# A nanobody and its variants against a Micrococcales peroxiredoxin

The starting design was a nanobody that lay side-on against a thioredoxin-dependent peroxiredoxin from Micrococcales, using both its framework and its CDR loops. All structures and binding effects here were computed and would need confirming by experiment.

Target: MTRLAAGDLAPALSLDGTDGPVDLAALAGRRVVIYFFPKAFSPVCTDQVCSYRDELPAITAADALVYGVSPDPLDELSRFANQFDLGHALLSDPDATTAQRWGAWGPKTVNGQAMVGLLRSTFVVGPDGTVESADYEVDGRTDAAARLAGLSAR

Starting design: QVQLVESGGGLVQPGGSLRLSCAASGFTFIDYAMTWVRQAPGKGPEWIATIKDSGDAHYADSTKGRFTISRDNAKNTLYLQMTSLKPEDTALYYCARQPPYPRRRYGRIYRGPGTQVTVSS

Folding the sequences together gives this model.
């Protein structure tokens, strides 16, 4: 899977979501933060989505939209979003096909074991549909703050 | 019940022009950015143009200079004026309402069923 870099055109993203279907092409003209996370309800993923919830007013004031993407089924994502009162939509990528297209799939270490799977990754897509940043080594607990800091510096 | 209904598509010769319309209902049209997207058979969706609630317009490079997005807020209607049409412009064209700013649960995009544009001799 080829990793994205700043300046690349963002790959296609068209997924079912907790608030209805989302198509990235239809969001052009707006800056979009897209974060990939491995598993709803896990401790780190919970910290990540709650941090985005808490920072969402500031991110929105910086003229950006936020979507989280995971391989979880839509029903599970809906329960996750409702339990933690998220203000942004979560998108279901059940075959991880979108994650793979975005390079968010590859070798990783979980509990000391090497495996291949979804890489916690965050992308900022600019209004023209190009990638402004791609981070493939995201710390779920600090991700939202890092995105907001990058958006504010613009 | 948000509804978007496109019209104005059809068969046109290369070099021709078409004006697409998107009639909107079920929401306060002037509060939303609106966009045109096209999808050719076997290809992914392709952004064409977006017009903000302010009237500011932005265009994809592939159609810049040939296509013009506009809106009539009094009629709740979005338009796409297309000129100098090429065979590669053949696609299903649909309009979409972008998510509103600062709303809880704002992630959904509403789109219409689309109108077919076919550019052929």
């Amino acid at each position: 899977m080829t990793r994205l870099a700043a300046g690349d055109l963002a790959p296609a993203l068209s997924l079912d979501g907790t608030d209805g279907p989302v198509d990235l092409a239809a969001l052009a003209g707006r800056r979009v933060v897209i974060y990939f996370f491995p598993k709803a309800f896990s401790p780190v993923c919970t910290d990540q989505v709650c941090s985005y919830r808490d920072e969402l007013p500031a991110i929105t004031a910086a003229d950006a939209l936020v979507y989280g993407v995971s391989p979880d089924p839509l029903d599970e994502l809906s329960r996750f979003a409702n339990q933690f009162d998220l203000g942004h939509a979560l998108l279901s990528d059940p075959d991880a096909t979108t994650a793979q297209r975005w390079g968010a799939w590859g070798p990783k270490t979980v509990n000391g074991q090497a495996m291949v799977g979804l890489l916690r990754s965050t992308f900022v897509v600019g209004p023209d549909g190009t990638v402004e940043s791609a981070d493939y080594e995201v710390d779920g607990r600090t991700d939202a703050a890092a995105r907001l800091a990058g958006l504010s510096a613009r | 019940q948000v509804q978007l209904v496109e019209s104005g598509g059809g068969l046109v010769q290369p070099g021709g022009s078409l004006r697409l319309s998107c009639a909107a209902s079920g929401f306060t049209f002037i509060d939303y950015a609106m966009t045109w997207v096209r999808q050719a058979p076997g290809k992914g969706p392709e952004w064409i143009a977006t017009i903000k609630d302010s009237g500011d317009a932005h265009y994809a490079d592939s159609t810049k200079g040939r296509f013009t997005i506009s809106r009539d807020n009094a009629k709740n209607t979005l338009y796409l004026q297309m000129t100098s049409l090429k065979p590669e412009d053949t696609a299903l064209y649909y309009c979409a309402r972008q998510p509103p700013y600062p709303r809880r649960r704002y992630g959904r995009i509403y789109r219409g069923p689309g109108t077919q544009v076919t550019v052929s001799s």

Numbering runs sequentially along each chain, without an antibody scheme. Binder T35, V37 and W47 cradled target A25, A26 and A28, around a short helix, while binder Y94 hydrogen-bonded to target D23. CDR3 spread over target L27, L56 and L65 and reached D19.

## T50Y

Binder T50, in CDR2, hydrogen-bonded to the backbone of target A28 and touched G29. Given T50Y, the model expected improved binding, and this became the working design. The ring lay against both residues, its broader contact perhaps outweighing the lost hydrogen bond.

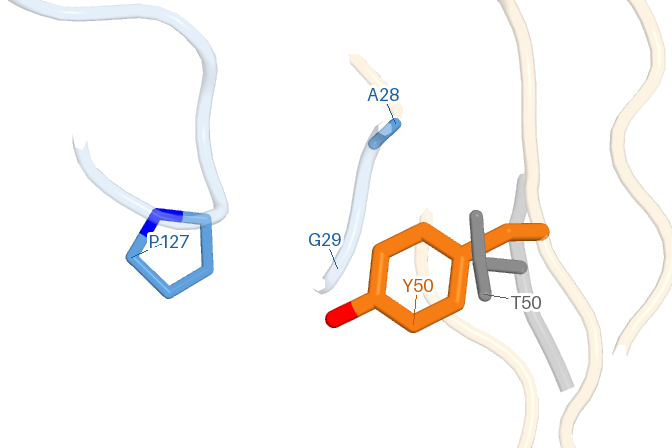
T50Y near target A28, G29 and P127, with the old side chain gray, the new one orange and target residues blue. In every panel, a dashed line is a polar contact in that particular model; some don't hold up in repeat predictions, and the text doesn't count them.

## Y101R and Y106H

In CDR3, Y101 touched target R30 and T60 and hydrogen-bonded to D63, while Y106 met target L65, V66, Y67 and H88. With Y101R and Y106H, predicted binding improved, and both were carried forward. R101 made little contact, but H106 kept tyrosine's bond to the target V66 backbone and added a main-chain bond with G87, which may have helped.

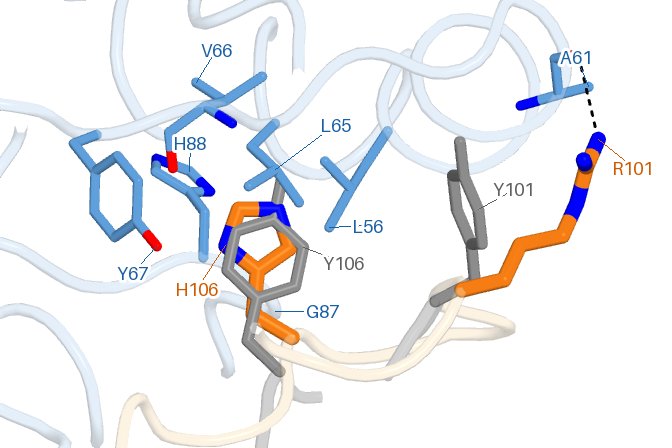
Y101R and Y106H near target L65, V66, G87 and H88.

## Y50T and R101Y

Binder Y50 covered target A28 and G29, and R101 grazed target R30 and D63. Judged against the working design, the variant with Y50T and R101Y had a far looser predicted hold. It could not be placed reliably, leaving no contacts to explain the loss.

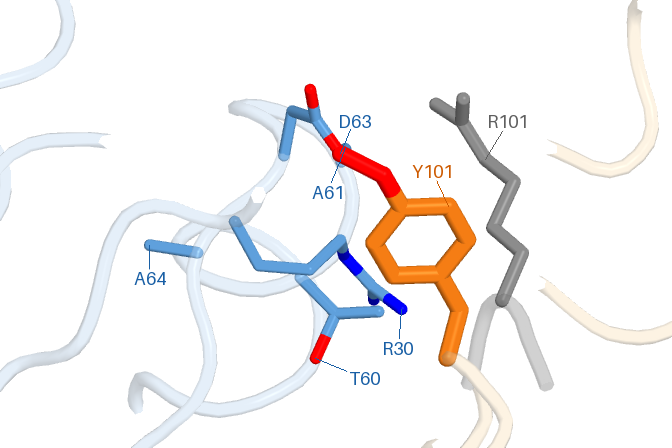
R101Y near target R30, T60 and D63.

## R108V and I109D

Late in CDR3, R108 rested on target D19, and I109 on target V22 and L27. Given R108V and I109D, the model expected greatly diminished binding and found no dependable arrangement. A carboxylate facing hydrophobic residues was plausibly costly, as was removing a positive charge near D19.

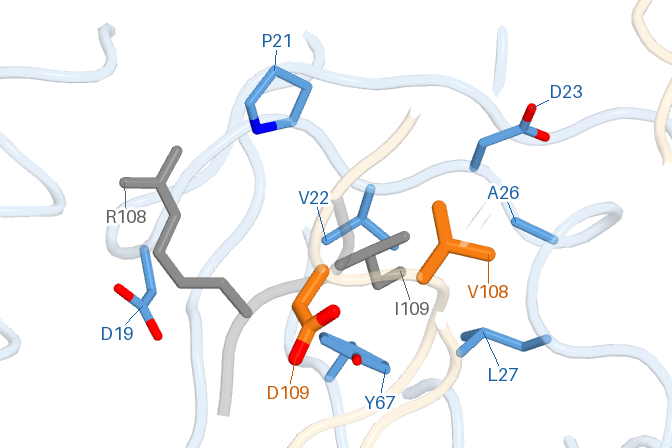
R108V and I109D, overlaid on the earlier pose, near target D19, V22 and L27.

## Q98F and P99I

Binder Q98 hydrogen-bonded to the target backbone at A26 and A28, the backbone of P99 bonded to target R30, and both touched target L27. With Q98F and P99I, predicted binding suffered badly. The pose was uncertain, but phenylalanine's inability to make glutamine's side-chain bonds offered one explanation.

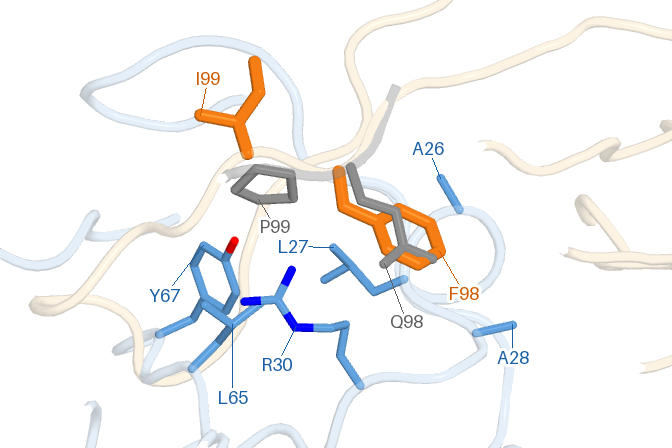
Q98F and P99I, overlaid on the earlier pose, near target A26, L27, A28 and R30.

## R101Y and R105D

Binder R101 skimmed target R30 and D63, while R105 formed a salt bridge with target D85 and bonded to the L86 backbone. Against the working design, R101Y with R105D gave a firmer predicted hold, and both were kept. Y101 settled against target R30, D105 only brushed target G87, and binder H106 gained contact with target D19 and G87. This repacking may have repaid the lost salt bridge, though neither substitution could be credited alone.

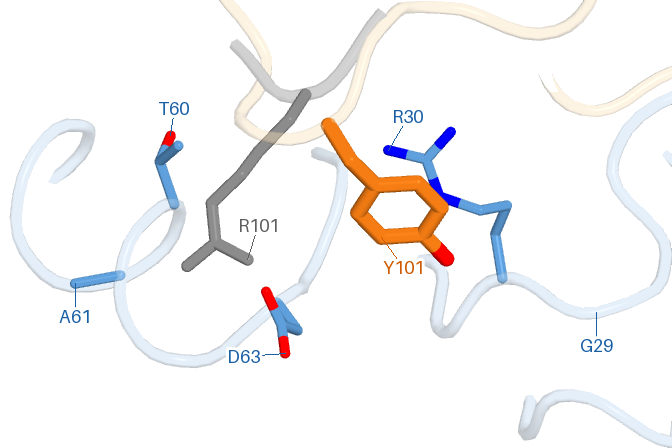
R101Y near target G29, R30, T60 and D63.

## Y50L and P100V

Binder Y50 lay over target A28 and G29, and the backbone of P100 in CDR3 bonded to target R30. Given Y50L and P100V, the model expected much weaker binding. No reliable pose emerged to distinguish the loss of the aromatic ring from a change in loop shape.

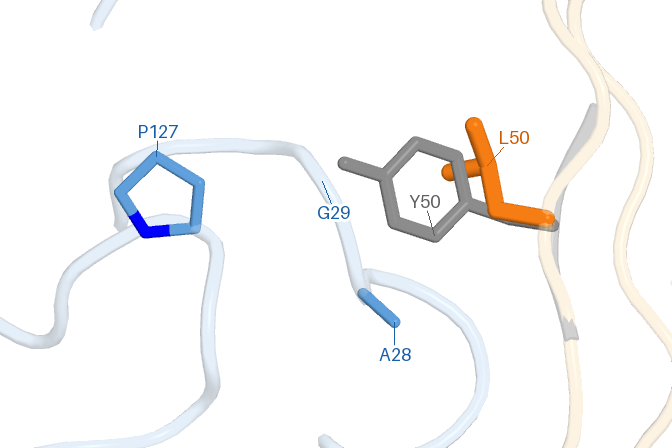
Y50L, overlaid on the earlier pose, near target A28 and G29.

## D105T

Binder D105 had only glancing contact with target G87. With D105T, predicted binding suffered. Threonine reached target L56 and L65, but backbone bonds from binder H106 and G107 to target A89 and Y67 disappeared. The new hydrophobic contact apparently came at the expense of the neighbouring main chain's fit.

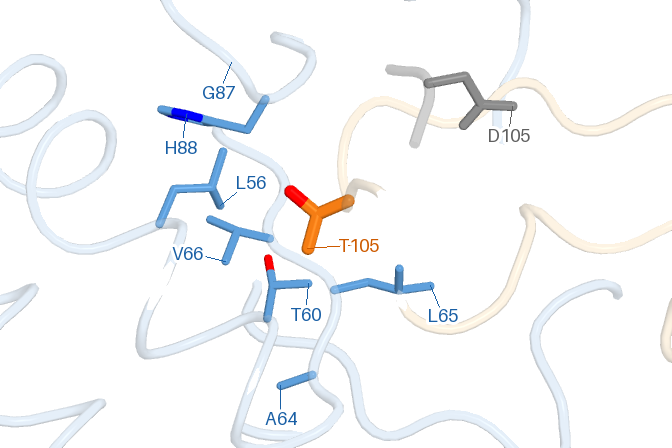
D105T near target L56, L65 and G87, with the old binder overlaid on the new pose.

## Y50T and D56T

In CDR2, Y50 covered target A28 and G29, whereas D56 had no lasting contact. Judged against the working design, the variant with Y50T and D56T had a far looser predicted hold. T50 merely grazed target A28, and T56 stayed clear. Binder R108 traded its salt bridge with target D19 for a bond to that residue's backbone. That trade and the thinner contact at position 50 may both have mattered.

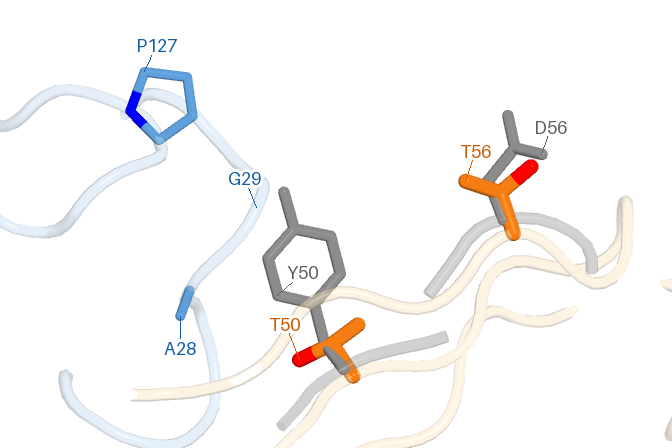
Y50T and D56T with target A28, G29 and P127.

## Y50T and A57I

The next design paired the same removal of tyrosine with a substitution at binder A57, which had no regular target partner. Given Y50T and A57I, the model expected greatly diminished binding. T50 bonded to the target A28 backbone and touched G29, while I57 remained unengaged. Binder R108 again lost its salt bridge, but other contacts formed, so the size of the loss was not well explained.

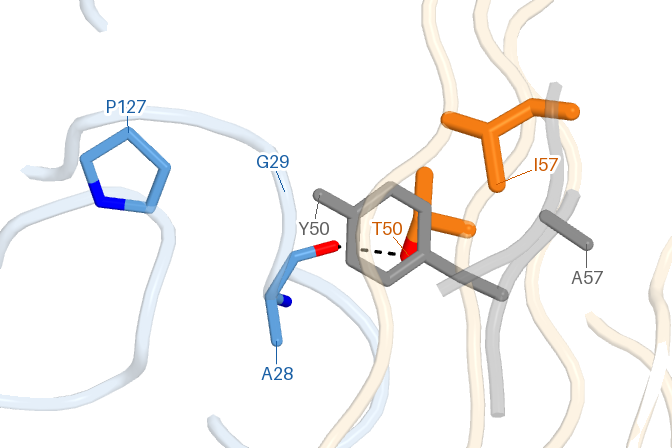
Y50T and A57I with target A28, G29 and P127.

## P99E and R103T

Binder P99 touched target L27 and L65 and bonded through its backbone to R30. Binder R103 lay along target L56 and L65, hydrogen-bonding to T60 and the G87 backbone. With P99E and R103T, predicted binding suffered severely, and placement became uncertain. Glutamate probably suited the leucines poorly, and threonine lacked arginine's reach.

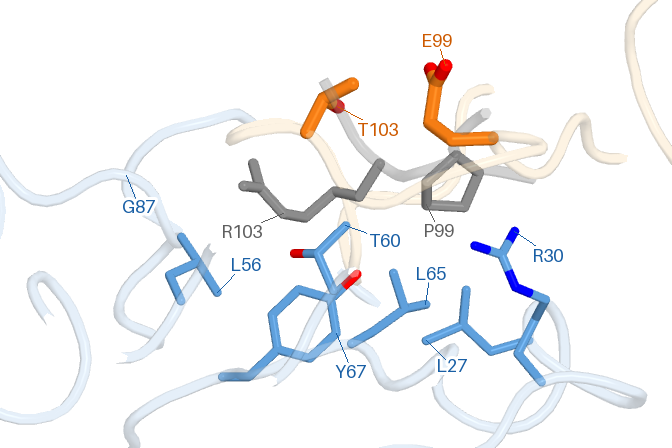
P99E and R103T, overlaid on the earlier pose, near target L27, L56, T60 and L65.

## R103H and D105H

Binder R103 spanned target L56, T60, L65 and G87, and D105 just reached target G87. Against the working design, R103H with D105H gave a looser predicted hold. Neither histidine engaged the target consistently, and binder H106 lost its main-chain bond with target A89, suggesting that this stretch had lost support.

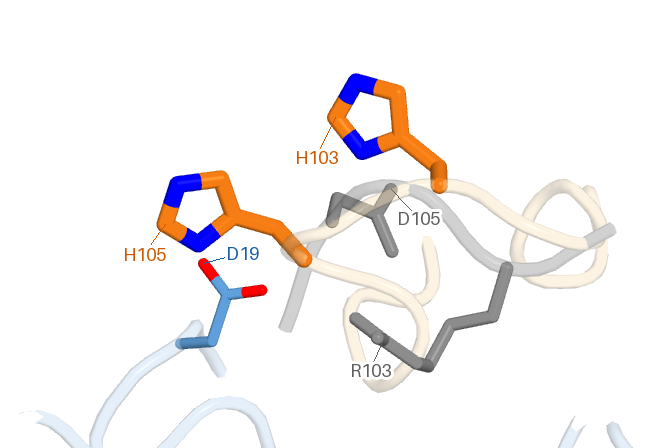
R103H and D105H with target D19, the old binder overlaid on the new pose.

## Y50T and H106F

Binder Y50 rested on target A28 and G29. Binder H106 touched target D19, G87 and H88 and bonded to the backbone at L86 and A89. Given Y50T and H106F, the model expected far weaker binding, with no trustworthy pose. Phenylalanine could not supply histidine's side-chain bond to L86, though Y50T may have shared the blame.

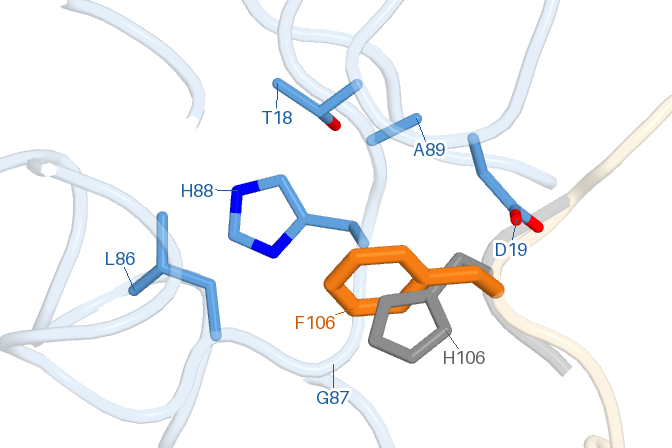
H106F near target D19, L86, G87, H88 and A89.

## Y50T and P100S

Binder Y50 still covered target A28 and G29, and the P100 backbone bonded to target R30. With Y50T and P100S, predicted binding improved greatly, and both entered the working design. T50 bonded to the target A28 backbone and touched G29, while S100 made no persistent contact. Elsewhere, binder K52 gained a salt bridge with target D63, W47 met target D128, and H58 met target G29, although binder T35 and Y94 lost hydrogen bonds.

Replacing proline may have let CDR3 relax and the nanobody reseat. Since Y50T had fared badly with other partners, the gain seemed to depend on serine or on the pairing, but P100S was not tried alone.

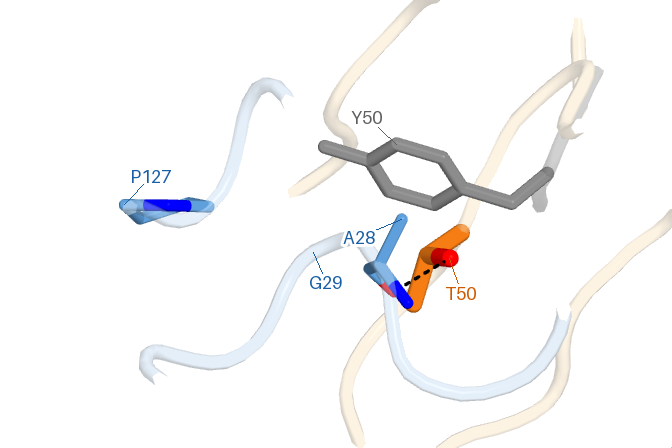
Y50T near target A28, G29 and P127.

## Q98L and H106R

Binder Q98 bonded to the target backbone at A26, L27 and A28, while H106 touched target D19 and G87 and bonded to the L86 backbone. Judged against the working design, the variant with Q98L and H106R had a far looser predicted hold. L98 touched target L27 and R30, and R106 met target D19, G87 and H88, with a main-chain bond to A89. These contacts apparently could not replace the lost side-chain hydrogen bonds.

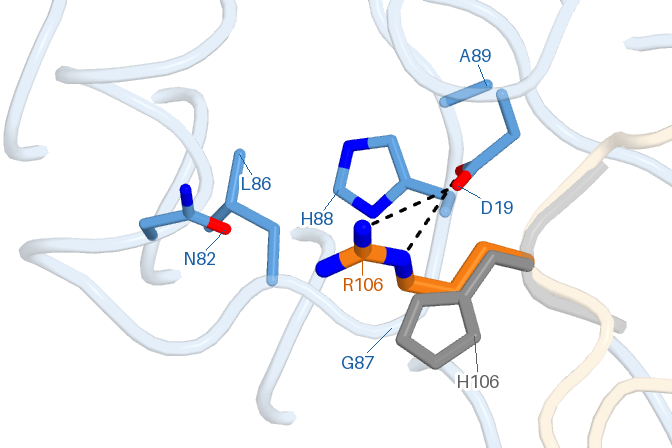
H106R near target D19, L86, G87, H88 and A89.

## H58V and P99W

Binder H58, in CDR2, leaned on target G29, and P99 on target L65. Given H58V and P99W, the model expected sharply diminished binding and could not settle on a pose. Tryptophan may have been too bulky for proline's place, though valine's part remained unknown.

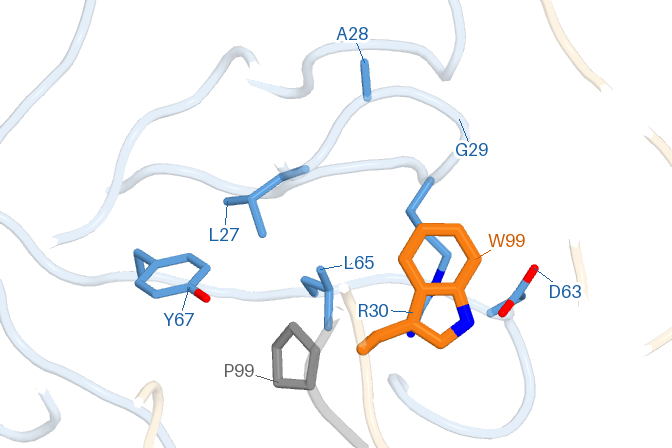
P99W, overlaid on the earlier pose, near target L27, R30 and L65.

## A33F and Y101W

Binder A33, in CDR1, grazed target R30. Binder Y101 now lay among target L56, L65 and H88, bonded to the V66 backbone. With A33F and Y101W, predicted binding suffered heavily. F33 pressed against target R30, and W101 met target L56, T60 and L65 without the V66 bond. Binder K52 also lost its salt bridge, suggesting that the larger rings disturbed the seating.

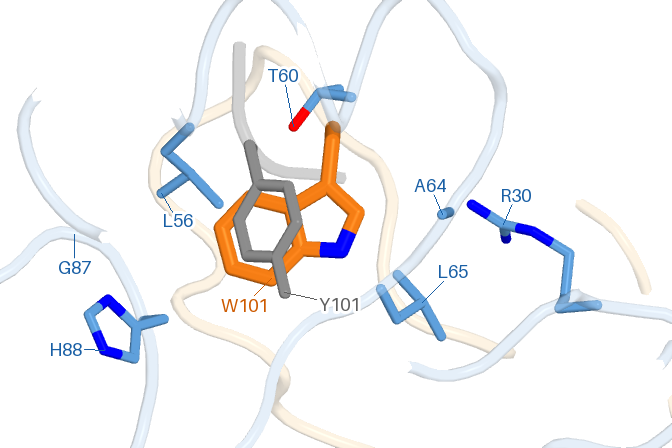
Y101W near target L56, T60, L65 and H88.

## The best design and what the target favors

The best design arose from Y50T with P100S, and its predicted binding was far better than the start's, with a confidently modelled interface. Positions 50 and 101 had returned to their starting residues, leaving P100S, R105D and Y106H as the net substitutions.

Final design: QVQLVESGGGLVQPGGSLRLSCAASGFTFIDYAMTWVRQAPGKGPEWIATIKDSGDAHYADSTKGRFTISRDNAKNTLYLQMTSLKPEDTALYYCARQPSYPRRDHGRIYRGPGTQVTVSS

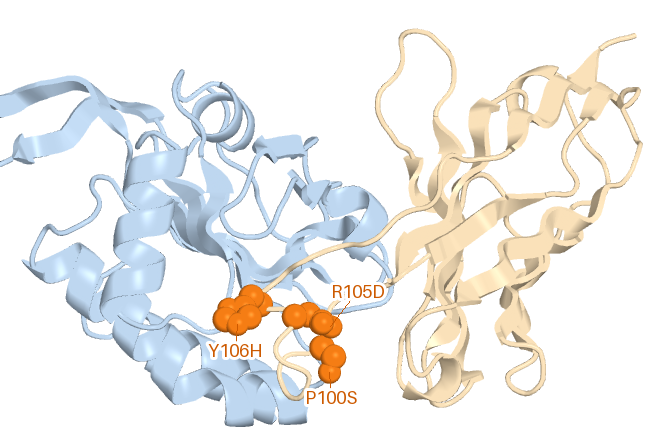
The final complex, with the target pale blue, the binder pale orange and side chains that differ from the start as orange spheres.

The predictions favored a binder that combined hydrophobic cover with hydrogen bonds to exposed target backbone. Binder Q98 bonded to target A26 through A28, T50 to target A28, and H106 to target L86. Binder Y101 did both jobs, covering target L56 and L65 and bonding to V66, in the site first held by binder Y106. Nonpolar V37, W47, P99 and I109 on the binder covered the target's short helix and the nearby V22 and L65, while binder K52 supplied a positive charge for target D63.

Side chains with little contact also appeared to matter: aspartate was preferred to threonine at binder position 105, and the best design had serine at 100. Position 50 depended on context, with tyrosine favored alongside P100 and threonine doing well alongside S100. Although the evidence came from paired substitutions, the predictions argued against nonpolar replacements at 98 or 106, acidic residues at 99 or 109, and extra bulk at 33, 99 or 101.